The target is an Hpt domain-containing protein from Kordiimonas.

Target sequence: MSDEDDFAYANDPELIEQFVNWTTEAVEELKTIVSNLAGDEVSTGDAAVRIYDLAHNIKGMGSSFDFPLMTDAGNSLCVYIKNLSGDQPVTQRVVDAHVKVFEVVLTHKIQGSGGEKGDAIRKRLAAIISET

Starting nanobody, numbered sequentially along the chain: QVQLQESGGGLVQAGGSLRLSCAASGSTSRIFNMGWYRQAPGKEREFVATIFNNGNAYYADSVKGRFTISRDNAKNTVYLQMNSLKPEDTAVYYCAVSLGFNVGRIDLVDYWGQGTQVTVSS

Co-folded model of the target and the binder:
Amino acid sequence: MSDEDDFAYANDPELIEQFVNWTTEAVEELKTIVSNLAGDEVSTGDAAVRIYDLAHNIKGMGSSFDFPLMTDAGNSLCVYIKNLSGDQPVTQRVVDAHVKVFEVVLTHKIQGSGGEKGDAIRKRLAAIISET
Amino acid sequence: QVQLQESGGGLVQAGGSLRLSCAASGSTSRIFNMGWYRQAPGKEREFVATIFNNGNAYYADSVKGRFTISRDNAKNTVYLQMNSLKPEDTAVYYCAVSLGFNVGRIDLVDYWGQGTQVTVSS
Repeated sequence: MSDEDDFAYANDPELIEQFVNWTTEAVEELKTIVSNLAGDEVSTGDAAVRIYDLAHNIKGMGSSFDFPLMTDAGNSLCVYIKNLSGDQPVTQRVVDAHVKVFEVVLTHKIQGSGGEKGDAIRKRLAAIISET
Repeated sequence: QVQLQESGGGLVQAGGSLRLSCAASGSTSRIFNMGWYRQAPGKEREFVATIFNNGNAYYADSVKGRFTISRDNAKNTVYLQMNSLKPEDTAVYYCAVSLGFNVGRIDLVDYWGQGTQVTVSS
């Protein structure tokens, strides 16, 4: 049978359920990290590492389940973290904006590129990052 | 900061069985997937099986029905029971840990073991 099983799981309802469950938990963890940052400066320490790890997994799994808008938002957050200098804090506004995108994609099951709305979201995330 | 220690490899005749073990230590609270990959000489590393933190398992087609993955969360240990072994199963078997959702993607593996040799003779 096919040796192209990189996508063998993309149509498996049980695996899709696990993907949705994990992504929902990851988003809730991101919200918790952001809430714990309120009033405190965050460096490239444990919080930034965990945010990066969650975003990286969201990016990878978005591609596997035909959610490229999720992939792009995950990648955007990864790049933001990687580009921070050692003395720049993680900005709550940037993380919150990405969390909102993840939530919209999950709630509305936005597969594919997302069309014009997806493009607007990508531009909005880029704008928010550049303001920082 | 997860360390993985594999055991249970060896030489076995075709049709035989082996049980691999892999114990995780260190910062284990964030482990989501534990699994096994394998690499035969001259081939790319390939997915064998993975198990989620809730006990659900996913297998490569080539091993379904012959291999069983299981997990002891109290010991942070994953097991691979390999039955009805074939010469084609000969490979180095690697324990793998992912801190997030992973169903067989090598690029989403966060930590690798050193590997244990499994050799299946005819």

Every structure and outcome here is a computer model's prediction, and none comes from an experiment.

## Design 1: N56R/L99R

With N56R/L99R, the nanobody outperforms the starting design in silico. In its CDR2, N56 only grazes target Q18, whereas the longer, positively charged R56 lies against target E14 and Q18 and forms salt bridges with D12 and E14. In CDR3, L99 hardly reaches target R50 and D53. R99 pairs with D53, though it also brings a like charge near R50. Binder R30 gains a salt bridge to target E29 as well.

Matching arginines to acidic side chains probably explains the gain, but their separate shares are unknown. Both are carried forward.

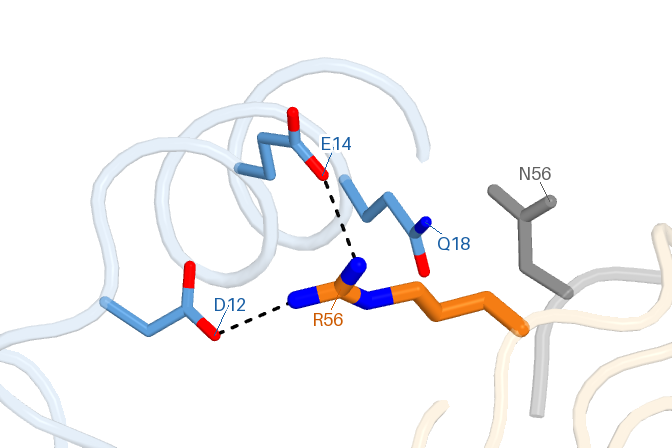
N56R is shown with target D12, E14 and Q18, with the old side chain in gray, the new one in orange and target residues in blue. These views use one predicted model apiece and draw its polar contacts as dashes; the description keeps to bonds found in a majority of the models.

## Design 2: Y58S/G100I/R105K

Y58S/G100I/R105K is strongly disfavored relative to design 1, and the model cannot place the nanobody reliably. Before the change, binder Y58 covers target Y9 and L15, G100 skims target W22 and N57, and R105 rests on target G60 and hydrogen-bonds to its backbone. Serine removes a ring, isoleucine adds bulk where there was no side chain, and lysine keeps the charge but offers fewer hydrogen-bonding options. Any of these could be responsible, and none is kept.

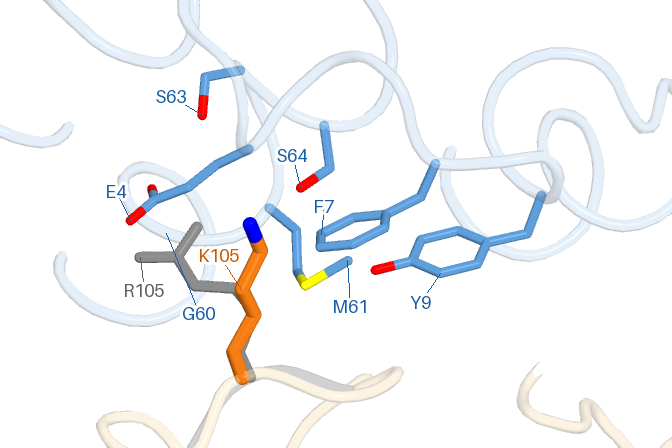
R105K is laid onto the earlier design's pose, near target G60, M61 and S64.

## Design 3: F101Q/V103I/L108I

The calculation heavily disfavors F101Q/V103I/L108I and finds no dependable arrangement for the complex. In design 1, binder F101 nestles among target Q18, F19, W22, M61 and F65, with a backbone hydrogen bond to N57. Binder V103 contacts target Y9 and L15, and L108 lies across target H56, G60 and M61. Putting polar glutamine into the largely hydrophobic site of F101 is the likeliest problem, although the isoleucines also alter shape and cannot be cleared.

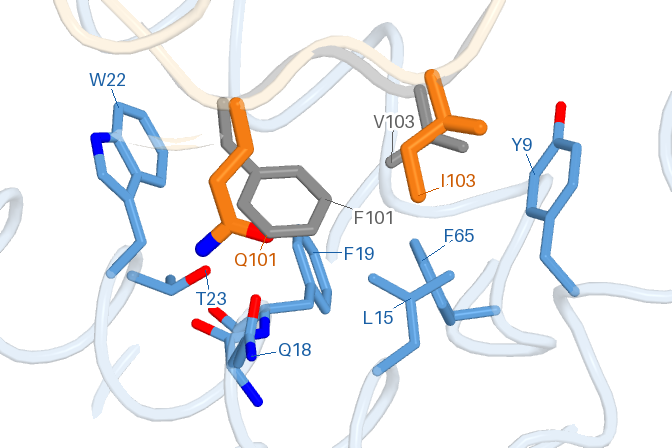
F101Q/V103I is overlaid on the earlier pose, with target Y9, L15, F19, W22 and F65.

## Design 4: V103Y

V103Y alone is predicted to destabilize the complex severely. The binder's compact valine sits against target Y9 and L15 and makes a backbone hydrogen bond to Y9. With tyrosine, the binding mode becomes uncertain. A neighboring aromatic residue does not guarantee room for another ring, and this position probably needs something smaller. Design 1 remains the best design so far.

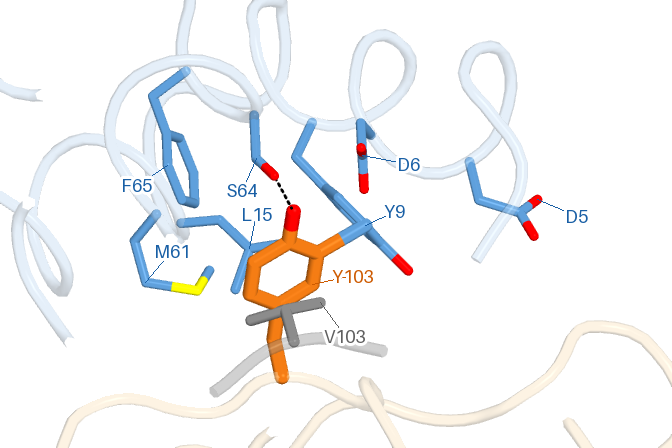
V103Y is shown with target Y9, L15, M61 and F65.

## Design 5: Y58V

The calculation favors Y58V over design 1. Valine at this CDR2 position touches the same target residues as tyrosine, Y9 and L15, so the contacts do not explain the gain. They do suggest that the ring is dispensable and that a small hydrophobic side chain can cover this patch. V58 joins R56 and R99 in the best design so far.

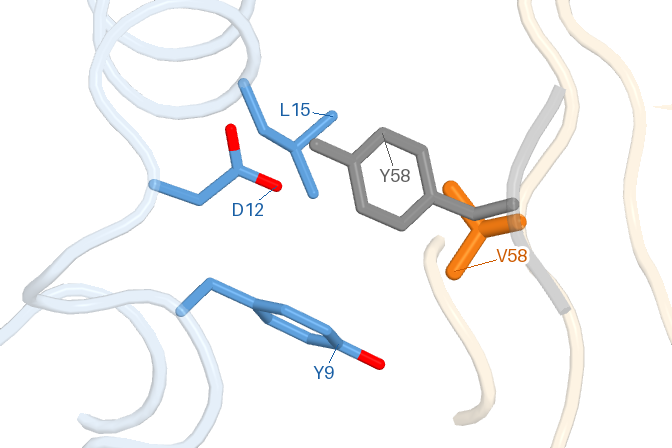
Y58V is shown beside target Y9, D12 and L15.

## Design 6: R56N/R99P/L108G

R56N/R99P/L108G underperforms design 5 by a wide margin in silico, leaving no trustworthy model of the interface. The substitutions remove the charges that pair binder R56 with target D12 and E14 and binder R99 with target D53. Glycine also strips away the side chain covering target H56, G60 and M61. Proline restricts the backbone while glycine loosens it, so CDR3 may change shape too. These effects cannot be separated.

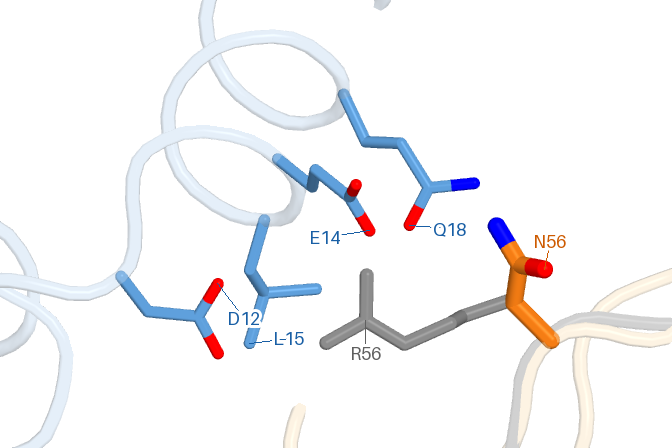
R56N is placed on the earlier pose, beside target D12, E14, L15 and Q18.

## Design 7: F101L

On its own, F101L is strongly disfavored by the calculation, and the nanobody no longer docks convincingly. Leucine is hydrophobic, but it is smaller than phenylalanine and lacks a flat aromatic face. The site formed by target Q18, F19, W22, M61 and F65 therefore seems to need a particular shape as well as a nonpolar occupant. F101 stays.

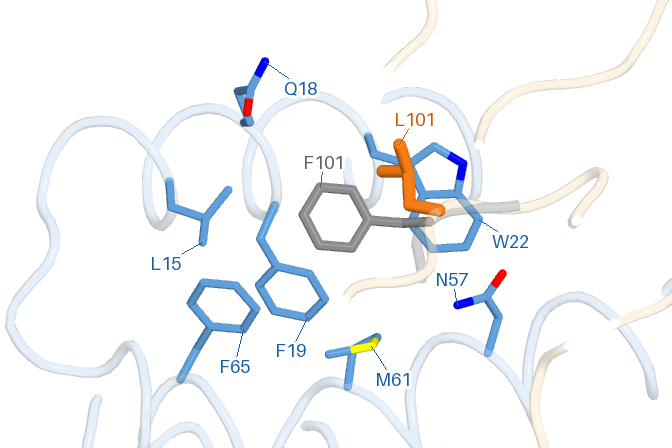
F101L is superimposed on the earlier pose, among target Q18, F19, W22, M61 and F65.

## Design 8: G100H/F101Y

A large predicted destabilization follows G100H/F101Y, with no reliable placement of the binder. Histidine puts a ring where binder G100 passes by target W22 and N57. Tyrosine preserves the ring of F101 but adds a hydroxyl, which is costly to bury among residues such as target F19, M61 and F65 unless it finds a partner. Crowding or a buried polar group could each account for the result.

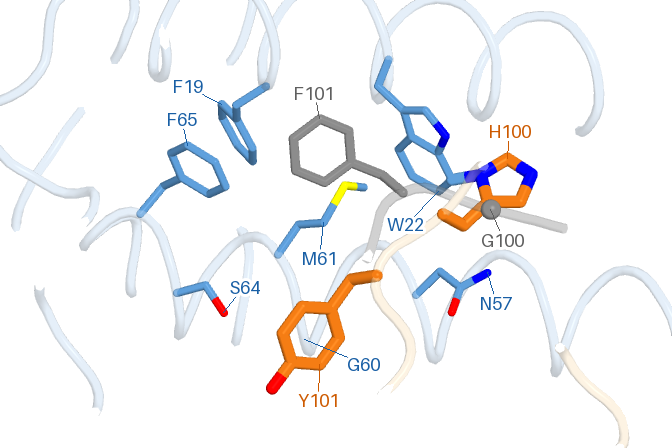
G100H/F101Y is shown with target F19, W22, N57, M61 and F65.

## Design 9: R56N/V103I/L108G

R56N/V103I/L108G falls far short of design 5 in silico, and its position on the target is unresolved. Again the binder gives up the arginine that pairs with target D12 and E14 and the leucine over target H56, G60 and M61, while V103 grows slightly beside target Y9. R99 is intact this time, so proline is not needed for a loss like that of design 6. The shared R56N/L108G pair is a reasonable suspect, though V103I may contribute.

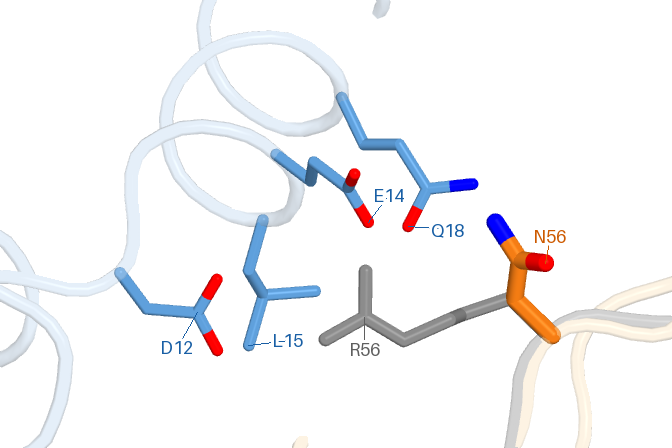
R56N is mapped onto the earlier pose, near target D12, E14 and Q18.

## Design 10: F101W/L108Y

F101W/L108Y is predicted to weaken the complex greatly. Both substitutions enlarge CDR3 side chains that are already in contact with the target: F101 in its aromatic site, and L108 against H56, G60 and M61. The model settles on no credible binding mode. Overfilling either site is plausible, so design 5 continues unchanged.

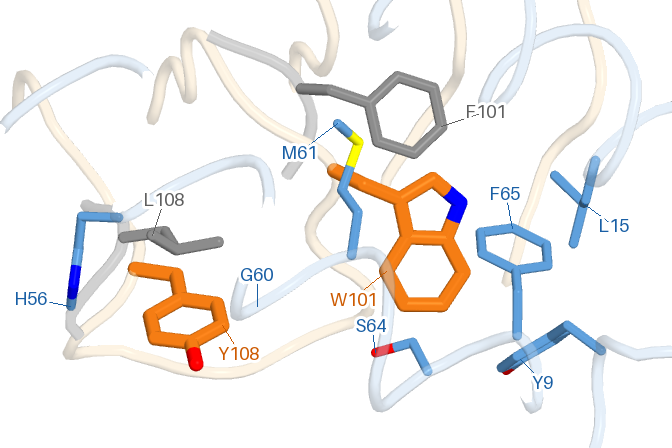
F101W/L108Y is shown with target H56, G60, M61 and F65.

## Design 11: F32P/F52W

The calculation strongly disfavors F32P/F52W and cannot orient the binder with confidence. In design 5, F32 of CDR1 leans on target W22, and F52 of CDR2 on target L15. Proline removes the former ring and constrains the loop, while tryptophan demands extra room near L15. Either could disrupt the fit, and both are dropped.

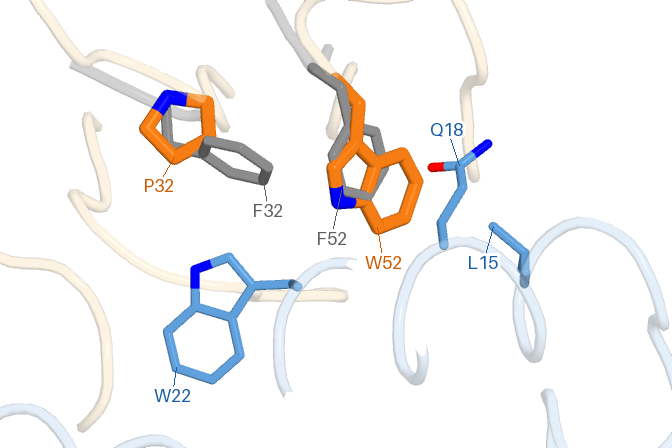
F32P/F52W is shown with target L15, Q18 and W22.

## Design 12: F32Y/A57P/I106V

F32Y/A57P/I106V is predicted to stabilize the complex relative to design 5. Binder Y32 keeps the aromatic contact that F32 makes with target W22. Binder positions 57 and 106 have no consistent contact with the target before or after. Proline might stiffen CDR2 helpfully, but the contacts leave the improvement unexplained, and no single substitution can take the credit. All three enter the best design so far.

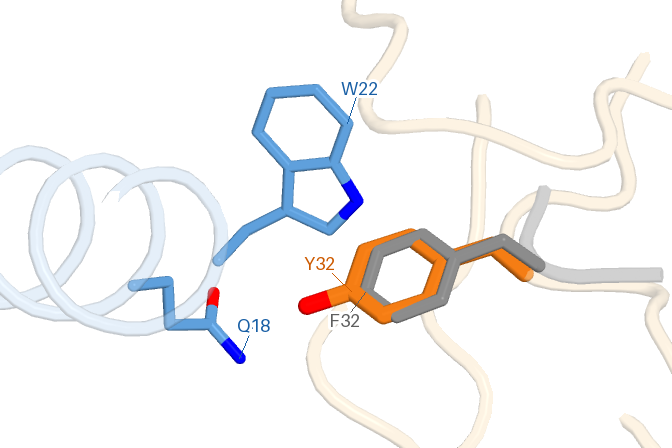
F32Y is shown next to target Q18 and W22.

## Design 13: G100A

G100A underperforms design 12 badly in silico. Alanine presses against target W22 and N57, which glycine only brushes, but neighboring binder F101 loses its backbone hydrogen bond to N57. More contact is thus not always helpful: even a methyl group appears to push the loop out of place. That reading also fits the results for the larger isoleucine and histidine in designs 2 and 8. G100 is retained.

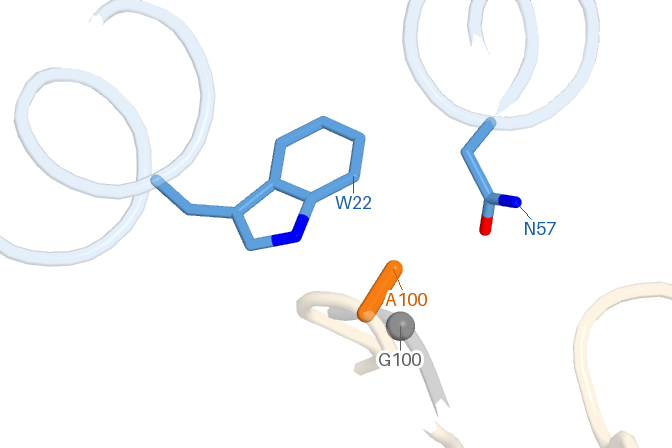
G100A is shown with target W22 and N57.

## Design 14: N54G

N54G leaves the predicted stability essentially unchanged. In CDR2, N54 has only a glancing contact with target Q18, and glycine has no lasting contact at all. Binder V103 regains contact with target L15, without a net benefit. The asparagine side chain seems to contribute little, and design 12 remains the best design so far.

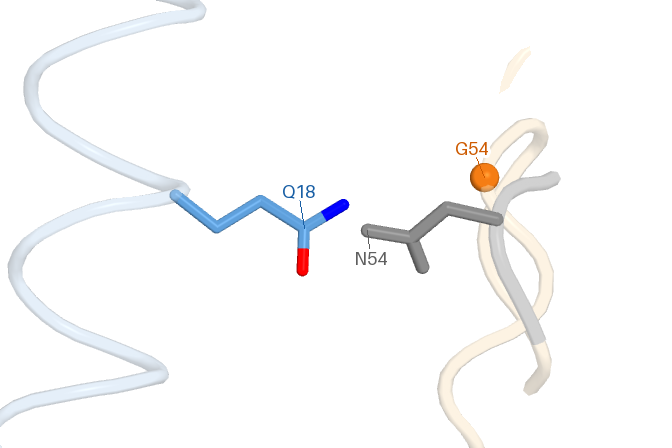
N54G is shown near target Q18.

## Design 15: V58S

V58S is disfavored by the calculation. Where binder V58 covers target Y9 and L15, the smaller, polar serine only just reaches L15. A backbone hydrogen bond from binder V103 to target Y9 reappears but does not compensate. Taken with design 5, this suggests that position 58 needs enough nonpolar surface to cover the patch, which valine and tyrosine supply and serine does not. V58 stays.

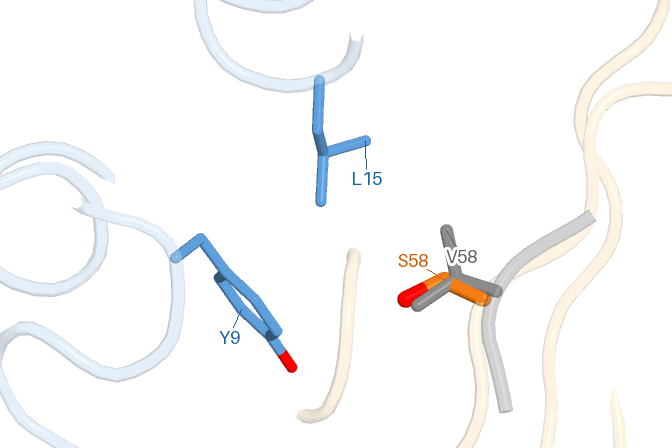
V58S is shown beside target Y9 and L15.

## Design 16: Y32W/L108R

Y32W/L108R is predicted to destabilize the complex sharply, and no well-defined interface emerges. Tryptophan enlarges the binder's ring next to target W22. Arginine puts a long, charged side chain where L108 meets target H56, G60 and M61, none of which offers a negative charge as D12 and E14 do for binder R56. That mismatch is a possible cause, as is crowding at W22.

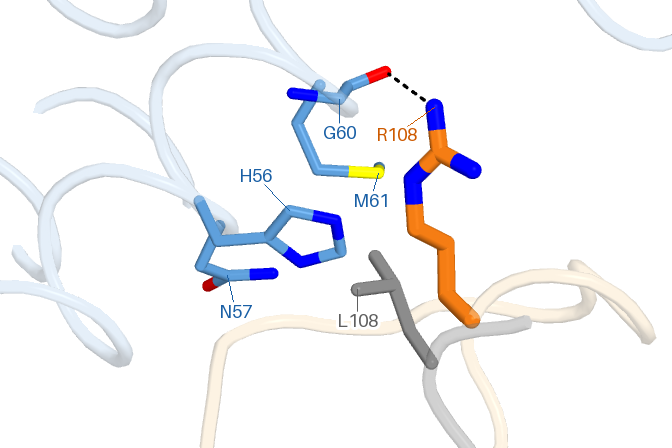
L108R is shown with target H56, N57, G60 and M61.

## Design 17: Y32F/F101L/D107E

Y32F/F101L/D107E greatly underperforms design 12 in silico. Binder F32 still meets target W22, and E107, like D107, only grazes target H56. L101 keeps contact with target Q18, F19, M61 and F65 but loses W22 and the backbone hydrogen bond to N57.

The whole nanobody shifts. Its R105 loses the hydrogen bond to target G60, L108 leaves target M61, R99 moves away from target R50, and framework residue F47 picks up target M1. Given design 7, F101L is the likeliest cause.

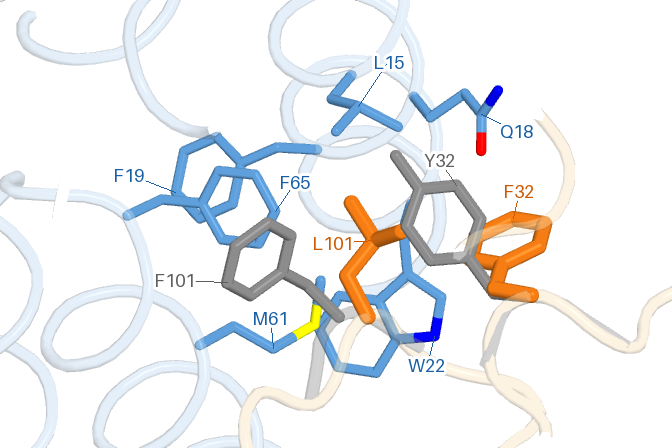
Y32F/F101L is shown with the old binder laid onto the new pose, near target Q18, F19, W22, M61 and F65.

## What the target wants

The best design overall is design 12, carrying F32Y/N56R/A57P/Y58V/L99R/I106V. It far outperforms the starting nanobody in silico, although its predicted interface is only moderately confident.

Final sequence: QVQLQESGGGLVQAGGSLRLSCAASGSTSRIYNMGWYRQAPGKEREFVATIFNNGRPVYADSVKGRFTISRDNAKNTVYLQMNSLKPEDTAVYYCAVSRGFNVGRVDLVDYWGQGTQVTVSS

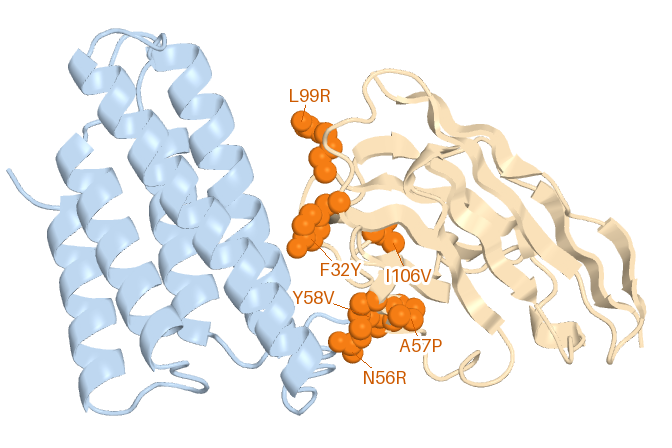
The final complex shows the target in pale blue and the binder in pale orange, with side chains that differ from the start as orange spheres.

The predictions favor an interface centered on CDR3. Binder position 101 is best served by phenylalanine, set among target Q18, F19, W22, M61 and F65, with its backbone bonded to N57. Glycine at 100 appears to permit that bond, and compact valine at 103 suits target Y9. Binder R105 bonds to the backbone of target G60, while L108 covers H56, G60 and M61. Every design altering R105 or L108 is disfavored, though neither is changed alone.

Around this core, the predictions favor tyrosine or phenylalanine at binder position 32 against target W22, the original F52 against L15 and Q18, and a small hydrophobic residue at 58 against Y9 and L15. Arginine at 56 complements target D12 and E14. The case for R99 is less clear: it arrives together with R56, and in the final model it lacks the salt bridge to target D53 and, like binder R30, sits near the like charge of target R50.

The clearest things to avoid, by these predictions, are a side chain at binder position 100, loss of the ring at 101, a bulky ring at 103 and a small polar residue at 58.